User: The target is peptide methionine sulfoxide reductase from Agrococcus jejuensis.

Target sequence: MHHDDLDALVDRVPLGWSRHDVDGRAWGLTRVDHAEGRSSTIEGEELGGTGRMSANVWRTASGTHLKPCEMPAEQVLAVLRALPTTD

Starting nanobody, numbered sequentially: QVQLVESGGGLVQAGGSLRLSCAASGASFRRRLMTWFRQAPGKEREFVAAVAWSSGGTTYLPSVKGRFTISRDNAKNTVYLQMSSLKPEDTAVYYCGGFFSSYDDPGVIRYYWGQGTQVTVSS

Structure prediction before any mutation:
């Protein structure tokens, strides 16, 4: 598990709603930041399917932390890892 | 089961203001994130604004930032979209949506949409 790259994974999700292909399936992701970007809420749904993801992300001096919302962290990370990287 | 009902739409002259409301009703769900989308005739649905329920964080479509404000009222189970400086290009059906977690089946997250409210901005 490579949680050290979490900032890069979160950066793949634009603020607001955006449509993404995740392993050939369409997903809608919504990102809302709080506390000047030190906290992010990300909610996702598979369009036309049943997949869901939900998490908060917190940025601290010691690092960035993923807080899944009532689901395994790997469920959230699998969606984020499938997104295209940003420059 | 959650029902979302939008209200507050109507006809308004350019430069005017409207406040849309989205009331949530139903059993045993907690709000996670609430959204507004809009759809003009012949166009795809367009994201407008979102609010994270617990933190109060917001984000906006760039073309409405500074003119529209999303807010929430916990006591009334209601999300608002205050629209100001309206332009004819804001004409659309506005839909409220939201992510909700289930009390009855923890870990189940559902997305619900309202039926929409029409906003028409005349020049």
């Amino acid at each position: 598990m490579h949680h050290d790259d979490l900032d890069a994974l979160v950066d793949r999700v634009p603020l607001g709603w955006s449509r993404h292909d995740v392993d050939g399936r369409a997903w809608g992701l919504t990102r809302v930041d709080h506390a000047e970007g030190r906290s992010s809420t990300i909610e996702g749904e598979e369009l036309g399917g049943t997949g869901r993801m939900s998490a908060n992300v917190w940025r601290t001096a010691s690092g960035t932390h993923l807080k899944p919302c009532e689901m395994p962290a790997e469920q959230v990370l699998a969606v984020l890892r499938a997104l295209p990287t940003t420059d | 089961q959650v029902q979302l009902v939008e209200s507050g739409g109507g006809l308004v002259q350019a430069g005017g203001s409207l406040r849309l409301s989205c009331a949530a009703s139903g059993a045993s769900f907690r709000r996670r994130l609430m959204t507004w989308f809009r759809q003009a005739p012949g166009k795809e649905r367009e994201f407008v604004a979102a609010v994270a329920w617990s933190s109060g964080g917001t984000t906006y479509l760039p073309s409405v930032k500074g003119r529209f404000t999303i807010s929430r009222d916990n006591a009334k189970n209601t999300v608002y979209l205050q629209m100001s400086s309206l332009k004819p290009e804001d004409t659309a059906v506005y839909y409220c949506g939201g992510f909700f977690s289930s009390y009855d089946d923890p870990g189940v997250i559902r997305y619900y949409w309202g039926q929409g409210t029409q906003v028409t901005v005349s020049s």

Every structure and outcome here comes from computational prediction, and none has been measured.

What does R32H in the nanobody's CDR1 do?

Reply: The mutant scores far below the starting design, which stays the baseline. R32 lies against target E43 and C69 and forms a salt bridge with E70. With histidine, no reliable binding pose emerges, possibly because this shorter, mostly neutral side chain cannot replace that bridge.

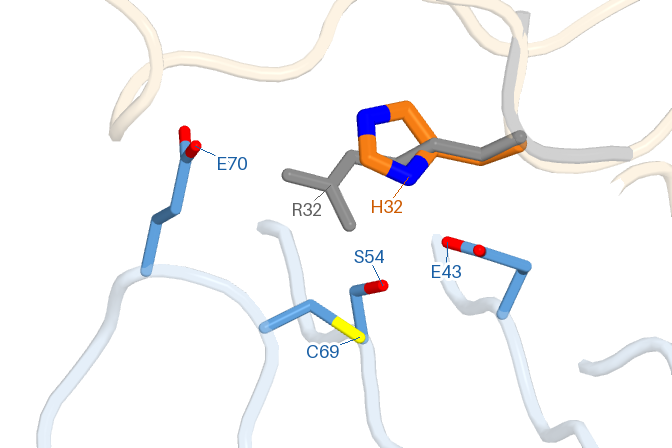
R32H on the baseline pose near target E43, S54, C69 and E70, with the old side chain gray, the new one orange and target residues blue. Each close-up shows one of several predicted models, with close polar atoms joined by dashes; some don't hold up in repeat predictions, and the text doesn't count them.

User: What about S28T with L33I, both in CDR1?

Reply: Predicted affinity is higher, and this becomes the baseline. Binder position 28 makes no lasting contact with either side chain. L33 touches target T30 and E43, while I33 also reaches V32 and T41. Isoleucine branches nearer the backbone and may fit this strand surface better, though the two substitutions are not separated here.

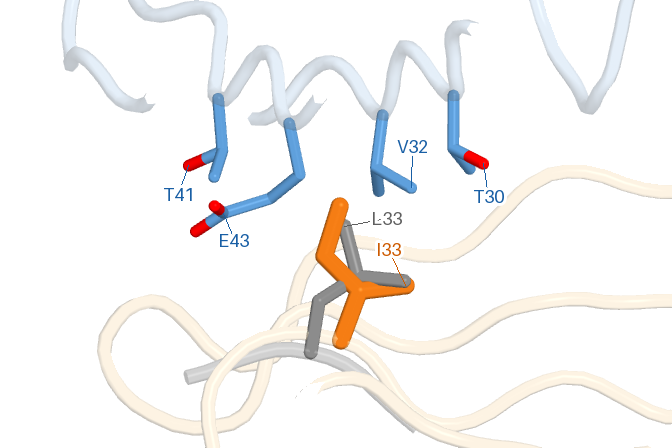
L33I among target T30, V32, T41 and E43.

User: And A52N with G57R in CDR2?

Reply: This pair scores far below the baseline. Binder A52 rests against target V32, and G57 grazes V32, D33 and H34. The mutant has no dependable pose. Either a polar amide beside the valine or a long arginine in place of glycine could be responsible.

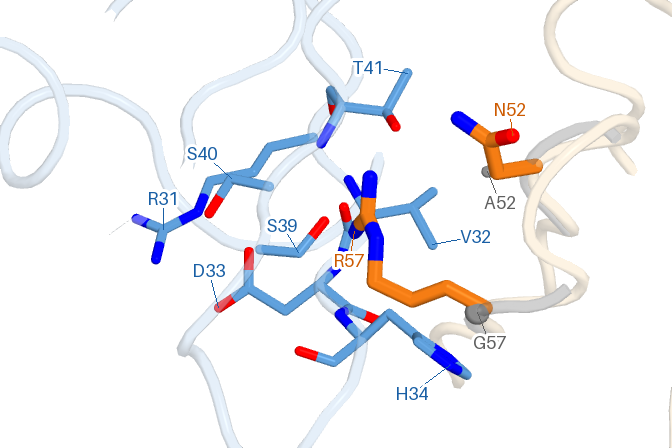
A52N and G57R on the baseline pose near target V32, D33, H34 and T41.

User: How do S55Y, T58R, G107A and Y111H fare together?

Reply: Predicted affinity is much lower, and the complex becomes uncertain. In the baseline's CDR2, S55 sits against target H34 and T58 brushes V32 and D33. In CDR3, G107 skims target E70 and Y111 leans on E45. Added bulk in CDR2 may interfere, but no single substitution can be blamed.

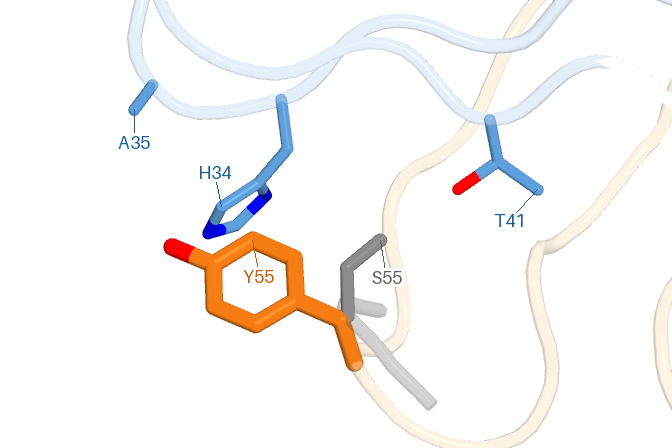
S55Y on the baseline pose near target H34, A35 and T41.

User: What if G57R is paired with G107F?

Reply: The mutant scores well below the baseline, with no convincing pose. Two binder glycines that lie lightly against the target, at V32 to H34 and at E70, both acquire large side chains. G57R has now appeared in two heavy losses, which makes it a suspect.

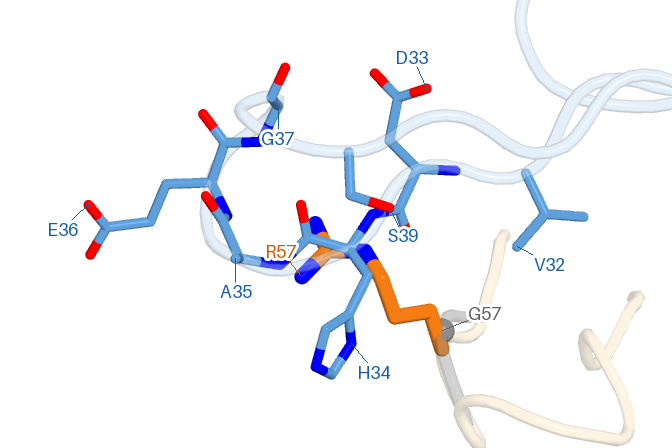
G57R on the baseline pose beside target V32, D33 and H34.

User: What does R32H do on the current baseline?

Reply: Here it scores above the baseline and is carried forward. In this background, binder R32 forms its salt bridge with target E43 rather than E70, hydrogen-bonds to target S54 and touches C69. H32 keeps only E43, lying against it and hydrogen-bonding to it.

Fewer contacts do not readily explain a gain. Since the same substitution fares badly on the starting design, histidine seems to depend on the earlier CDR1 changes, perhaps on neighboring I33 holding the loop in place.

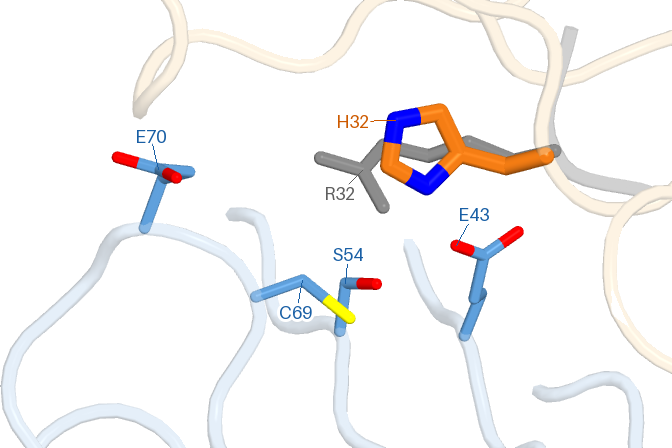
R32H with target E43, S54, C69 and E70.

User: Next, R30G, A52V, G57V and G107Y?

Reply: Predicted affinity is far lower, and no pose is trustworthy. In the baseline, A52 meets target V32, while R30 just reaches E70, G57 skims V32 to H34, and G107 skims E70 and M71. Three small residues grow at once, so crowding is plausible, though the loss of binder R30 could also matter.

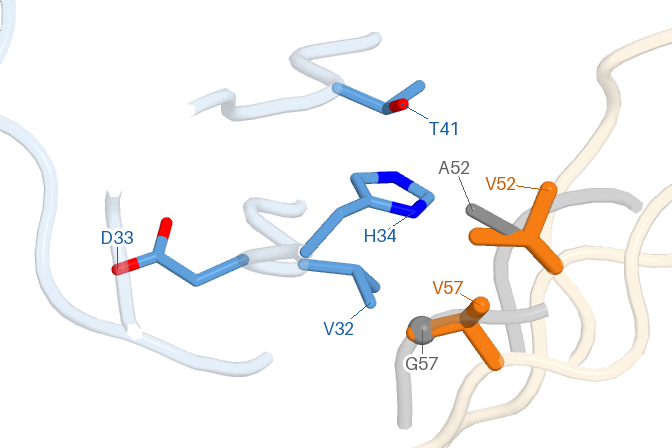
A52V and G57V near target V32, D33, H34 and T41.

User: And G56I alone, in CDR2?

Reply: It scores far below the baseline. Binder G56 grazes target H34, whereas I56 finds no stable partner. Binder I109 gains contact with target R52, but binder S55 and P106 lose target H34 and E70, respectively. Isoleucine may distort a turn that needs glycine's flexibility, although the contacts do not establish this.

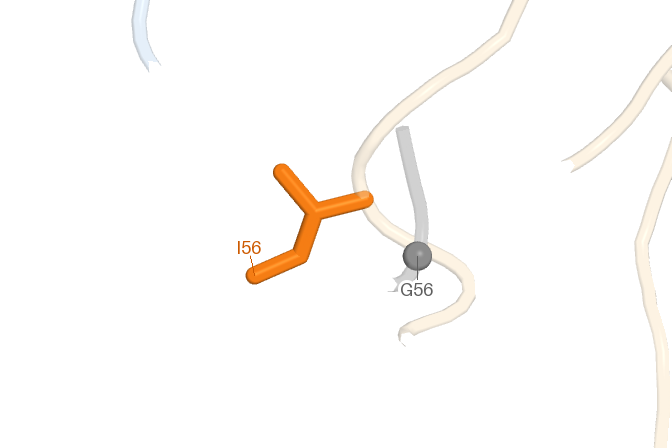
G56I, with no target residue close enough to be drawn.

User: What happens on reverting position 33 with I33L?

Reply: Predicted affinity is much lower. Binder I33 nestles among target T30, V32, T41 and E43, with a backbone hydrogen bond to E43, while leucine yields no reliable pose. The two are isomers of similar hydrophobicity, so shape probably makes the difference, at least alongside binder H32.

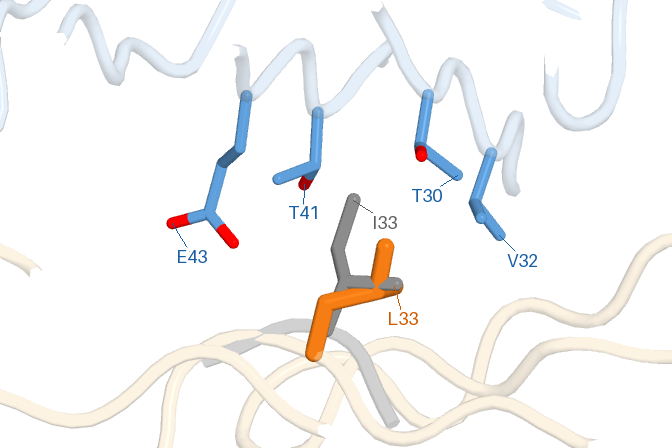
I33L on the baseline pose among target T30, V32, T41 and E43.

User: How about H32Y with G107N?

Reply: That mutant scores far below the baseline, and its placement is uncertain. Binder H32 hydrogen-bonds to target E43, and tyrosine would put its donor group farther out, perhaps too far. G107N also adds a side chain near target E70 and M71, so the cause is unresolved.

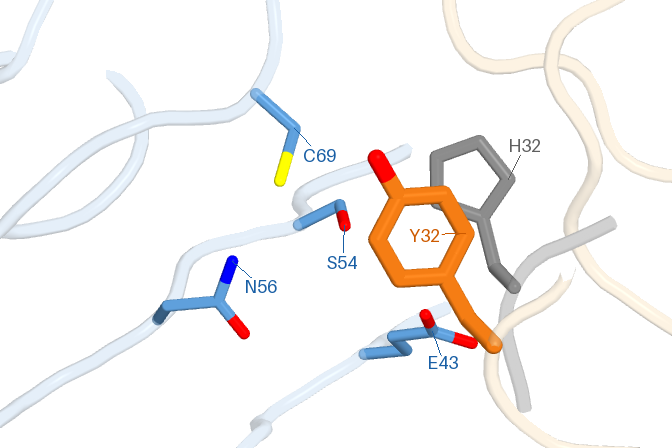
H32Y near target E43, S54, N56 and C69.

User: And H32L with Y103P, G107N and R110L in CDR3?

Reply: Again predicted affinity is far lower, without a credible pose. Leucine cannot make the side-chain hydrogen bond that binder H32 offers target E43. Binder Y103 and R110 have no persistent target contact and G107 only a slight one, but changing them, especially to proline, could reshape CDR3.

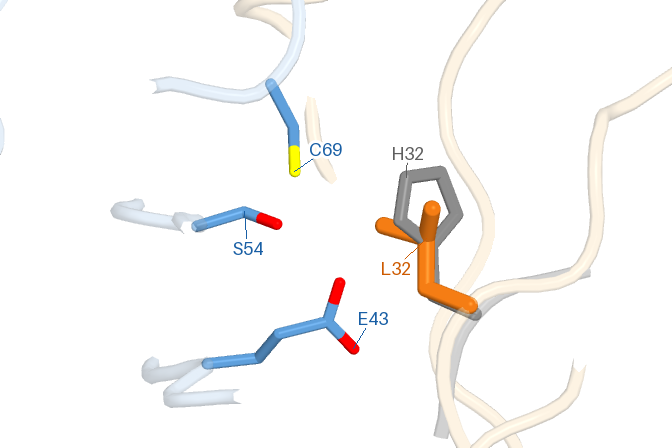
H32L on the baseline pose near target E43, S54 and C69.

User: What do T58L and G107A do?

Reply: They score below the baseline. Binder L58 brushes target V32 and D33 just as threonine does, and A107 keeps a faint contact with E70 but loses M71. The extra hydrophobic surface gains no packing, and these small differences do not clearly explain the drop.

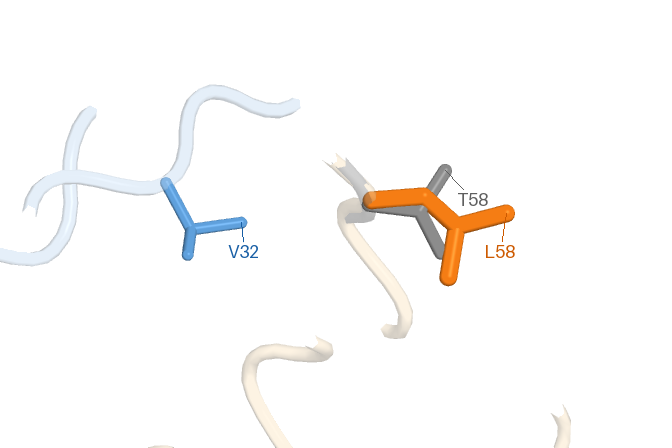
T58L beside target V32.

User: What about G57V by itself?

Reply: The mutant scores far below the baseline. Valine alone, replacing the glycine that skims target V32, D33 and H34, is enough to leave the pose unresolved. Together with the arginine mutants, this suggests that binder position 57 lacks room for a side chain or needs a backbone shape that glycine allows.

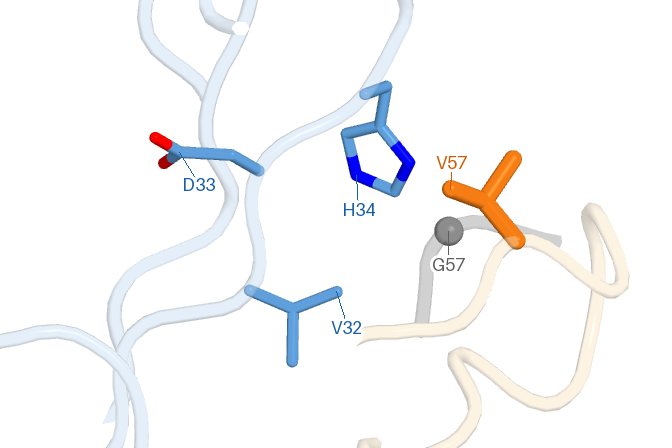
G57V beside target V32, D33 and H34.

User: How does the combination of A52G, F99L, G107N and Y111R compare?

Reply: Its predicted affinity is higher, making it the new baseline. In CDR3, R111 keeps tyrosine's contact with target E45 and adds a salt bridge, a natural match for that acidic residue. L99 covers target E43, G44 and E45, where F99 reaches only the first two. G52 eases off target V32, only grazing it and H34, and N107 brushes E70 but no longer M71.

Binder H32 gains a hydrogen bond to target E70, and binder I109 settles against that residue too, while binder S55 and P106 lose target H34 and E70. The salt bridge is an appealing explanation, but the four substitutions share the credit.

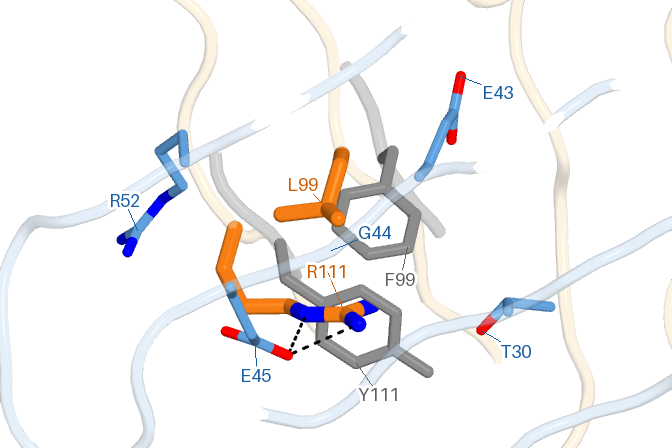
F99L and Y111R with target T30, E43, G44, E45 and R52.

User: And S54E with G57T in CDR2?

Reply: This scores far below the baseline, with no settled pose. Binder S54 only just meets target H34, and glutamate would bring negative charge toward target D33. Threonine, branched like valine, replaces binder G57 beside that same stretch, which fits the apparent need for glycine there. Either could contribute.

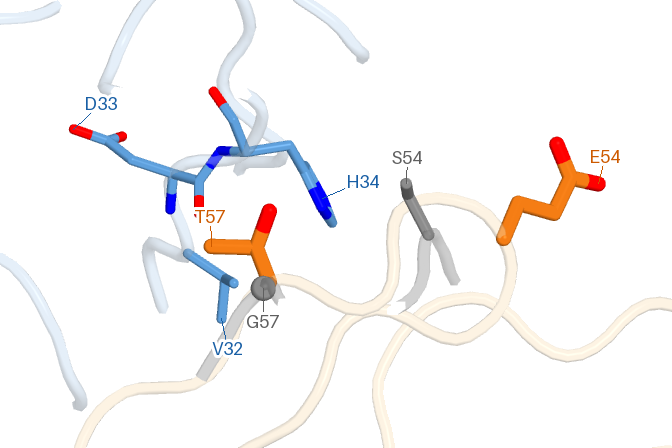
S54E and G57T on the baseline pose near target V32, D33 and H34.

User: What does reverting with N107G do?

Reply: It scores about level with the baseline, which keeps N107. Either residue only brushes target E70. Binder H32 and I109 lose their contacts with E70 at no clear cost, so these appear dispensable. The earlier four-substitution gain therefore probably comes from among A52G, F99L and Y111R.

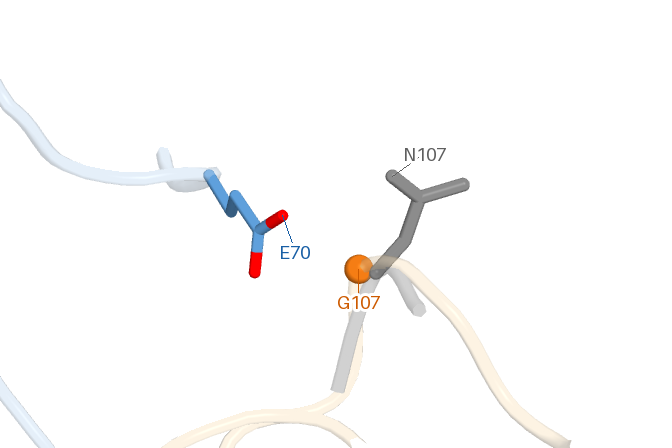
N107G beside target E70.

User: What about I33T, W53N, T58N and I109Y?

Reply: Predicted affinity is far lower, and no reliable complex forms. Threonine shrinks binder I33 and makes it polar within the patch of target T30, V32, T41 and E43. Asparagine removes the ring of binder W53, which hydrogen-bonds to target T41 and N56 and rests against W58. Binder T58, near target V32 and D33, and I109, against target E70, change too. The first two losses look most costly, but neither is isolated.

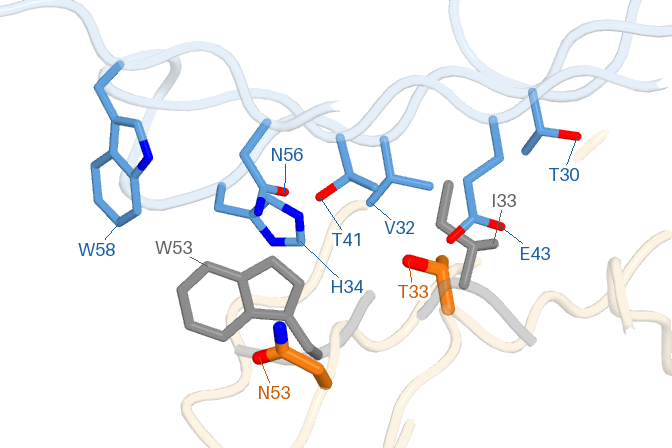
I33T and W53N near target T30, V32, T41, E43, N56 and W58.

User: Which design is best overall, and what does this target want?

Reply: The best carries S28T, R32H, L33I, A52G, F99L, G107N and Y111R. It scores far above the start, with a confidently predicted interface.

Its sequence is: QVQLVESGGGLVQAGGSLRLSCAASGATFRRHIMTWFRQAPGKEREFVAAVGWSSGGTTYLPSVKGRFTISRDNAKNTVYLQMSSLKPEDTAVYYCGGLFSSYDDPNVIRRYWGQGTQVTVSS

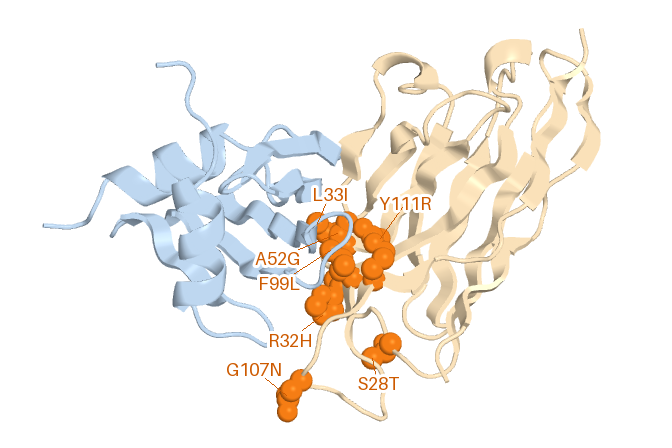
The final complex, with the target pale blue, the binder pale orange and side chains that differ from the start as orange spheres.

The predictions favor isoleucine at binder position 33, fitted among target T30, V32, T41 and E43. With that in place, they favor histidine at 32, hydrogen-bonding to target E43. Along target E43 to E45, they favor hydrophobic L99 and positively charged R111, which arrive together with G52.

Binder W53 supplies an aromatic ring against target W58 and hydrogen bonds to T41 and N56. Framework F37 and F47 cover target W17, binder F47 and T59 meet target G16, and binder S101 hydrogen-bonds to target E70. None of these is varied alone, so their importance is inferred from the model.

The predictions disfavor leucine at binder position 33 and bulk in place of CDR2's G56 or G57. Every mutant that enlarges binder A52, or puts tyrosine or leucine at 32, also scores far lower, though always alongside other substitutions. Binder position 107 accepts glycine or asparagine about equally.